# Interface mutations in a minibinder for a Pseudomonas tail fiber assembly protein

The target was a tail fiber assembly protein from Pseudomonas.

Target sequence: MRTIYAQLTADNKILNWFLSPQDPEYWPGIVEMQEDDQRFLNWLNPPVDAIAVQSAILAGLTQTATAQKLALADRISTLNDSVRLQLVTPEETLELPLRIAQLESWQAYAVYLGRVTGQDGWPSEVEWPEQPATGLELPAHGMGESSA

Starting binder sequence: QPNAFDRIFASRYNQLQKLERIAERVEEGGEPDEKAIEKIEPLLENAKEELEEIKEFLERLAKESDDDEVYDLFIQIIEEMEDFLEEILERIRR

This is the structural model for those sequences.
Amino acid sequence: MRTIYAQLTADNKILNWFLSPQDPEYWPGIVEMQEDDQRFLNWLNPPVDAIAVQSAILAGLTQTATAQKLALADRISTLNDSVRLQLVTPEETLELPLRIAQLESWQAYAVYLGRVTGQDGWPSEVEWPEQPATGLELPAHGMGESSA
Amino acid sequence: QPNAFDRIFASRYNQLQKLERIAERVEEGGEPDEKAIEKIEPLLENAKEELEEIKEFLERLAKESDDDEVYDLFIQIIEEMEDFLEEILERIRR
Repeated sequence: MRTIYAQLTADNKILNWFLSPQDPEYWPGIVEMQEDDQRFLNWLNPPVDAIAVQSAILAGLTQTATAQKLALADRISTLNDSVRLQLVTPEETLELPLRIAQLESWQAYAVYLGRVTGQDGWPSEVEWPEQPATGLELPAHGMGESSA
Repeated sequence: QPNAFDRIFASRYNQLQKLERIAERVEEGGEPDEKAIEKIEPLLENAKEELEEIKEFLERLAKESDDDEVYDLFIQIIEEMEDFLEEILERIRR
């Protein structure tokens, strides 16, 4: 049975873990415990915090959806300007309706993401909406790429 | 299990970052501060020694997960962390 040294929060949660004694000036709250201490065992194999895990996933998906909506709206605005100013190319004429459809798909996706926390299965059994298959390549704002 | 490995490495990365910041403060003090070096050098040596001992924990976790490839990856990461600590030690000893 090995003695370990853990830096604890006021809530008795482990911040850092060590195999040898540590100077409390550098690691405040350091305490001695055995490797079979339940606090250490829980730290090593924590119970799943489904809300924290699923919330982090939701935040990342929401950020991606927001970035796509903003980029698509900006591209559509530029394409509309090219039409209005009589600068549009045949390729841009074909691109405009495709970007509008893509924006609509990402808008719908964002709506469903906003409903995820209201699902009956939240947070244990989440049904994730299907992410649109196409959009703008971020962060490549189309600089120098002819096909994007 | 990936969670146990992730916890171990997240803890060690945090410790290395703190030790590097302490070493930077020692270096930024202008003149070499022998007292400060005497305090941090044992912390760095202890951190290197602990990484070697953590291999026993990783071996146990890999055996429980039946995943030799994960174990080999984490040994490589430990060796990189040891090299990083050695670089910090070289900087403060100059």

Every structure and outcome described here came from a computational prediction of the interface, and none was measured in the laboratory.

## The binder's N-terminal loop and first two helices

The first mutant changed S to Y at position 11, in helix 1. The starting design, which served as the parent, had no reliably modelled pose, so its residues had no assignable target contacts. According to the model, the mutation likely had no effect on binding. The pose remained uncertain with the larger, aromatic side chain.

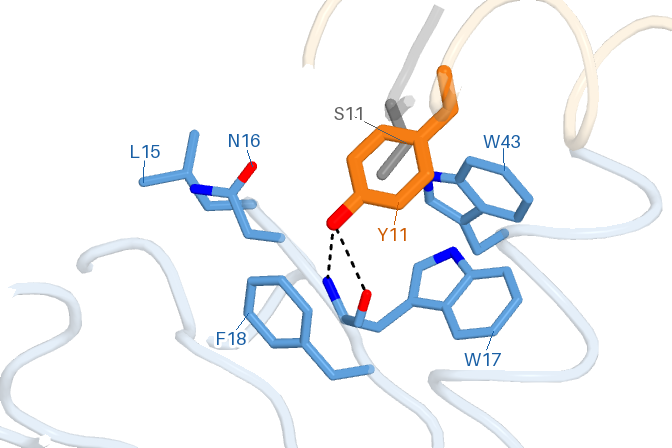
S to Y at position 11, with the old side chain in gray, the new one in orange and target L15, N16, W17, F18 and W43 in blue. Each close-up shows one of several predicted models, with close polar atoms joined by dashes; only those that persist from model to model count as bonds in the text.

N to W at position 3 replaced a polar loop residue, also without defined partners. Relative to the parent, the predicted interaction was neither stronger nor weaker. The added indole ring did not settle the binder on a site.

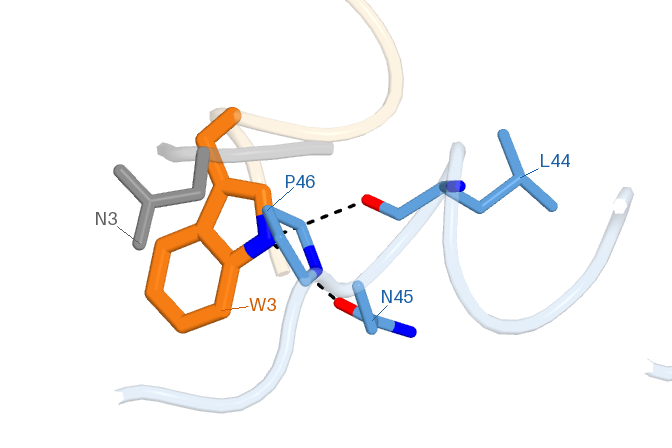
N to W at position 3, with target L44, N45 and P46.

F to E at position 57 exchanged an aromatic ring in helix 2 for a carboxylate. When evaluated computationally, it neither helped nor hurt binding. Neither design had a dependable pose, so there may have been little interaction to lose.

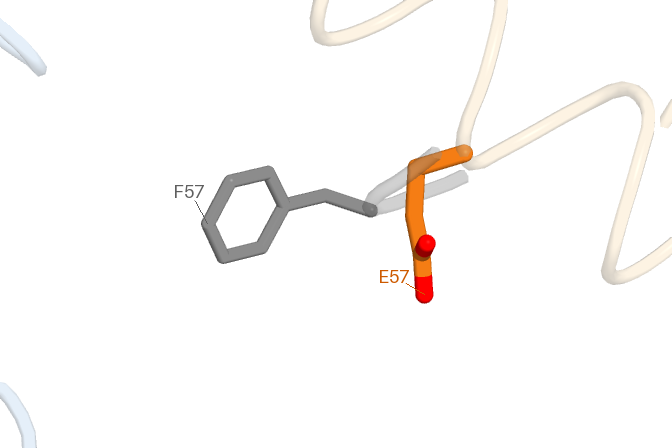
F to E at position 57, with the old binder laid onto the new pose and no target residue close enough to draw.

N to L at position 14 replaced an amide in helix 1 with a hydrophobic side chain. The mutant was predicted to be affinity-preserving. Leucine generally suits helices better than asparagine does, but no clear interface emerged.

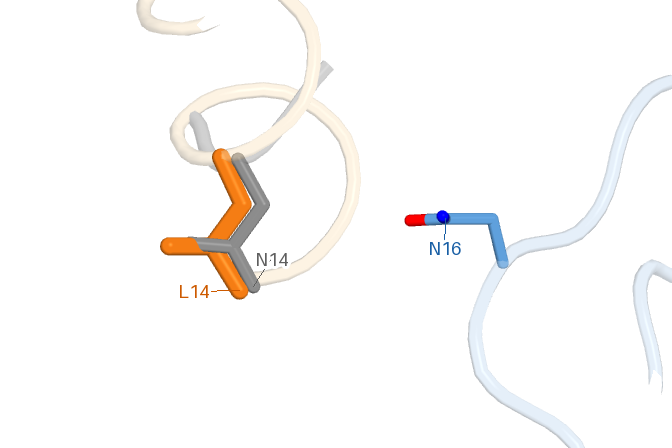
N to L at position 14, with target N16.

E to M at position 50 removed a negative charge from helix 2. The binder carrying it was expected to underperform the parent in binding the target. Methionine cannot reproduce a carboxylate's polar interactions, but with both poses uncertain, contacts could not explain the decline.

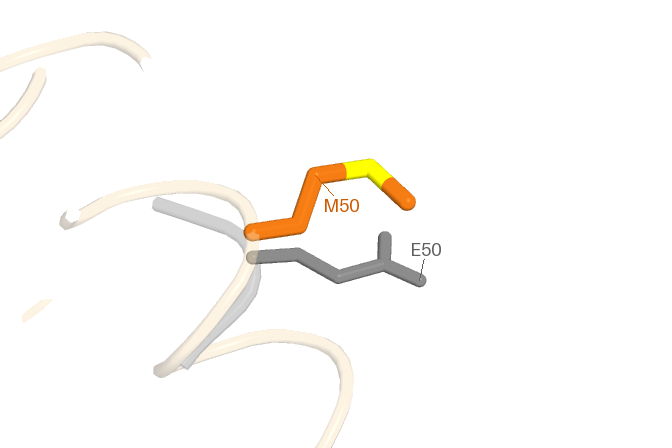
E to M at position 50, with the old binder superimposed on the new pose and no target residue within drawing range.

F to W at position 57 enlarged the aromatic side chain, whose partners were still undefined. The model indicated that binding was likely unchanged. As with glutamate at this position, the binder's placement stayed unresolved.

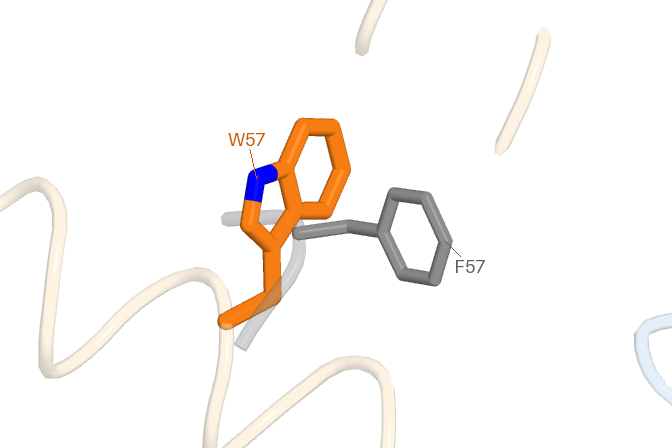
F to W at position 57, with the old binder laid onto the new pose and no target residue near enough to show.

Q to P at position 15 altered a residue in the middle of helix 1, again without assigned contacts. The predicted interaction was weaker than the parent's, and the pose remained unreliable. Proline lacks a backbone amide hydrogen and may have disrupted the helix. The starting design was still the parent.

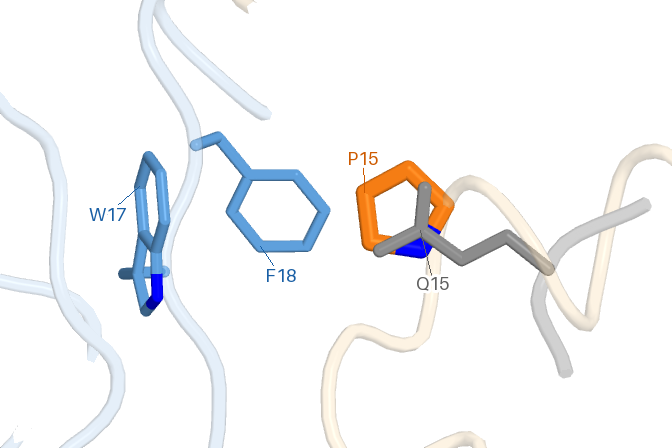
Q to P at position 15, with the old binder laid onto the new pose beside target W17 and F18.

I to D at position 22 put a short acidic side chain farther along helix 1, replacing a hydrophobic one with no established partner. In the computed evaluation it helped binding greatly, and the mutant became the parent. The binder now adopted a well-defined pose, in which its D22 lay against target Y26 and hydrogen-bonded to it. A polar residue probably suited this tyrosine's surroundings better than isoleucine did.

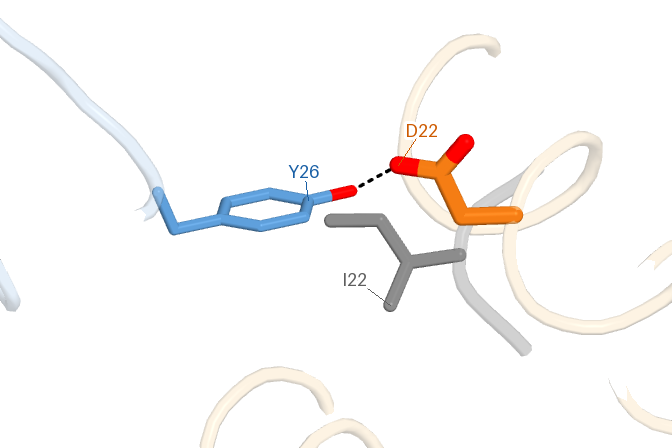
I to D at position 22, with target Y26.

## Contacts around target Y26, R2 and W17

A double mutant combined D to Q at position 22 with R to D at position 60, in helix 2. In the parent, binder D22 contacted target Y26, and binder R60 formed a salt bridge with target E35. The pair was predicted to be affinity-enhancing, and both mutations were carried forward.

Binder Q22 still rested against Y26, without the hydrogen bond, while binder D60 formed a salt bridge with target R2. Elsewhere, binder R12 gained packing against target W17, binder K18 a hydrogen bond to the Y26 backbone, and binder F57 contact with R2. The hydrogen bond from binder N46 to target S20 was lost, as was the salt bridge from binder E53 to R2. The new charge pairing may have contributed, but neither mutation was examined alone.

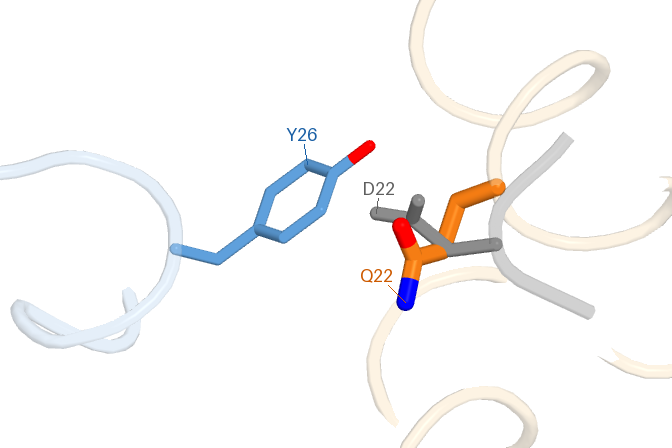
D to Q at position 22, with target Y26.

R to G at position 12 removed a helix 1 side chain that lay against target W17 and hydrogen-bonded to its backbone. This binder fell far short of the parent in predicted binding and was not retained. Glycine made no persistent contact. Binder R7 shifted its packing from target P46 to L44, and binder S11 gained a hydrogen bond to the W17 backbone. However, binder I8 lost contact with target W43, and binder Q15 lost its hydrogen bond to target N16. The missing arginine contacts, perhaps together with a more flexible helix, likely accounted for the drop.

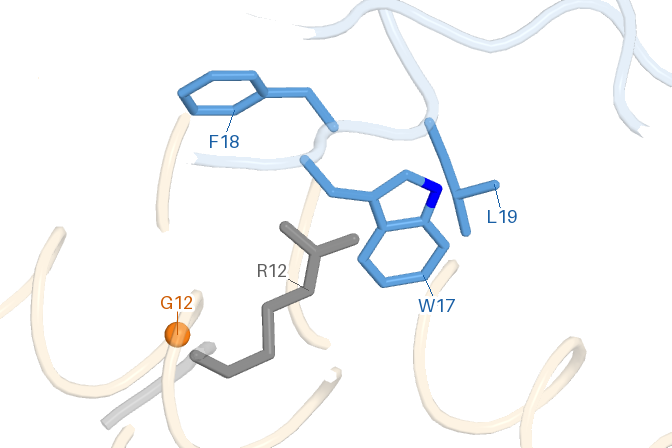
R to G at position 12, with target W17, F18 and L19.

F to V at position 57 shortened a side chain that, in this parent, touched target R2, W17, L19, F40 and L44. According to the model, it likely diminished binding severely, and phenylalanine was kept. The mutant could no longer be placed reliably, suggesting that valine was too small to fill this largely hydrophobic patch. The earlier glutamate and tungsten-free comparison aside, the parent mattered: glutamate and tryptophan had probably appeared neutral here because the starting design had no settled interface to disturb.

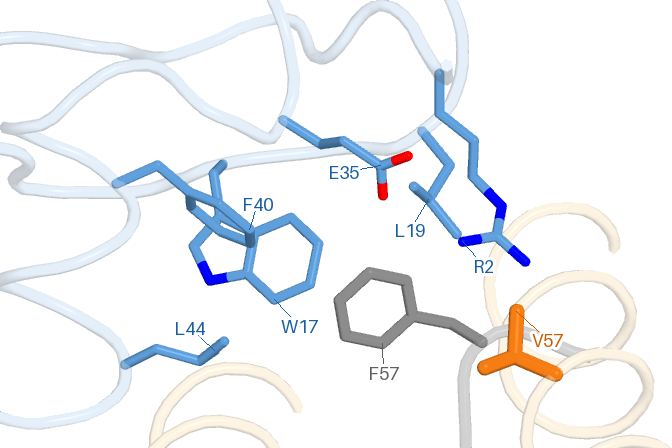
F to V at position 57, with the mutant laid onto the earlier design's pose beside target R2, W17, L19, E35, F40 and L44.

S to L at position 11 replaced a small polar residue in helix 1 that now touched target W43. Relative to the parent, it made the modelled interaction stronger, and this mutant became the new parent. Leucine kept the W43 contact and also reached target N16 and W17, plausibly covering more of the tryptophans' nonpolar surface. Tyrosine had made no difference here, but it was tried before a pose was established, so the two substitutions were not directly comparable.

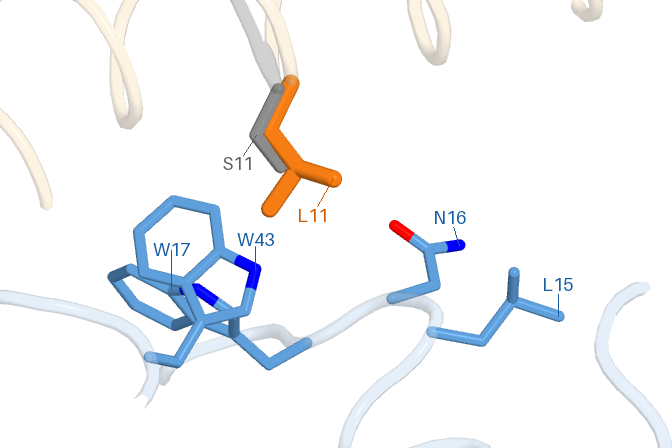
S to L at position 11, with target L15, N16, W17 and W43.

## Contacts around target E25, L44 and R2

K to R at position 39, in helix 2, exchanged basic residues at a site that only grazed target E25. In the computed evaluation, it neither helped nor hurt binding, and the parent was kept. Arginine formed no lasting contact, consistent with a position at the margin of the interface.

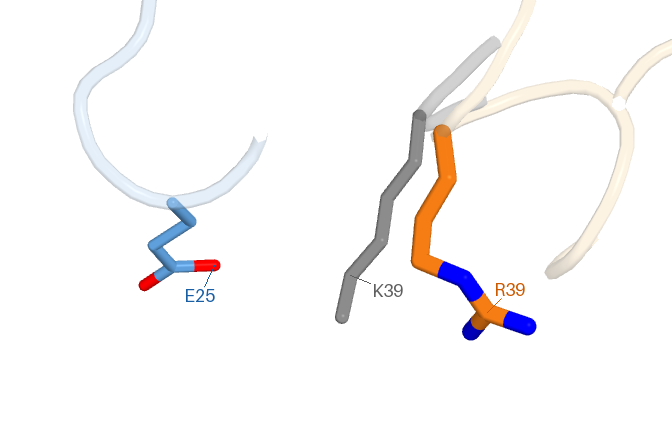
K to R at position 39, with target E25.

A to P at position 4 changed a residue at the start of helix 1 that rested on target L44. The mutant was predicted to preserve affinity and was not adopted. Proline maintained the L44 contact. It was probably tolerated because the first turn of a helix, unlike the middle, does not need backbone amide hydrogens for helical bonding.

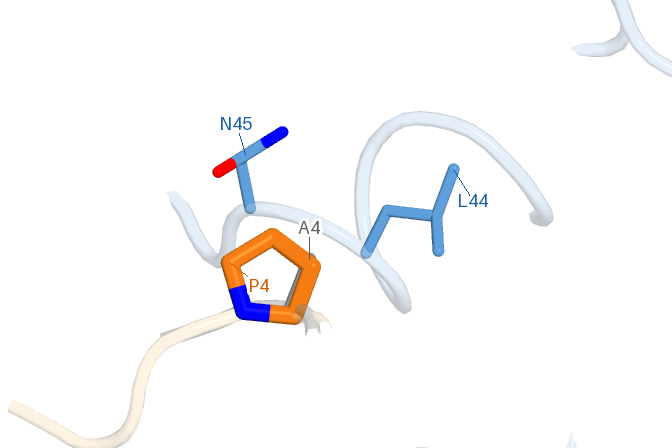
A to P at position 4, with target L44 and N45.

K to R at position 39 was then paired with E to D at position 56, also in helix 2. The original residues made only glancing contact with target E25 and R2, respectively. This binder was expected to match the parent in binding, and the parent remained unchanged. Binder R39 again had no stable partner, and binder D56 still only brushed R2. Both mutations conserved charge at peripheral sites, which likely explained the result.

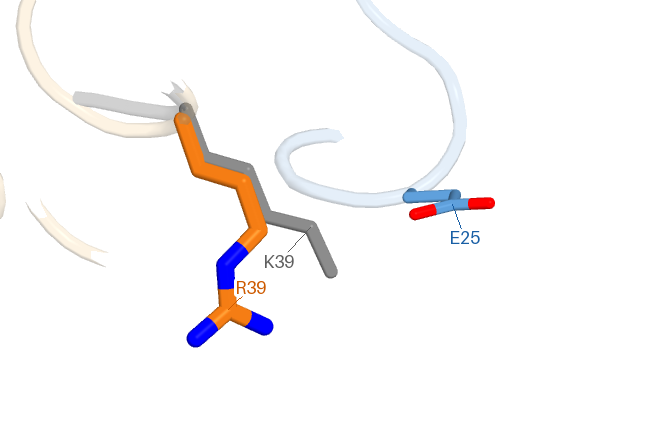
K to R at position 39 in the double mutant, with target E25.

## The interface as a whole

The best design carried S to L at position 11, I to Q at position 22 and R to D at position 60. Its interface was modelled with confidence, and its predicted binding was far better than that of the starting design.

Final binder sequence: QPNAFDRIFALRYNQLQKLERQAERVEEGGEPDEKAIEKIEPLLENAKEELEEIKEFLEDLAKESDDDEVYDLFIQIIEEMEDFLEEILERIRR

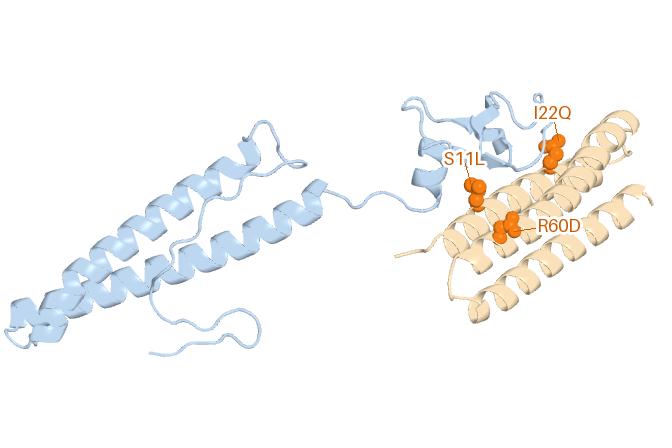
The final complex, with the target in pale blue, the binder in pale orange and the side chains that differ from the start as orange spheres.

The predictions favored a binder that covered the target's hydrophobic residues with two helices. On helix 1, binder I8 and L11 met target W17 and W43, and leucine was preferred to serine at position 11. On helix 2, binder I54 met target W17 and L19, while the large aromatic ring of binder F57 also reached target F40 and L44.

Polar contacts surrounded this patch. Binder R7 hydrogen-bonded to the target backbone at W43, and binder R12 and Q15 did so at W17, with Q15 also bonding to target N16. Binder E50 hydrogen-bonded to target S20 and the L19 backbone, which may explain why methionine fared worse. The favored design also had a polar residue at position 22, against target Y26, and an acidic one at position 60, facing target R2, although the latter's contribution was not isolated.

The predictions disfavored glycine at binder position 12, proline at position 15, methionine in place of the carboxylate at position 50 and a small side chain such as valine at position 57. They gave no advantage to proline at position 4 or to charge-conserving mutations at positions 39 and 56.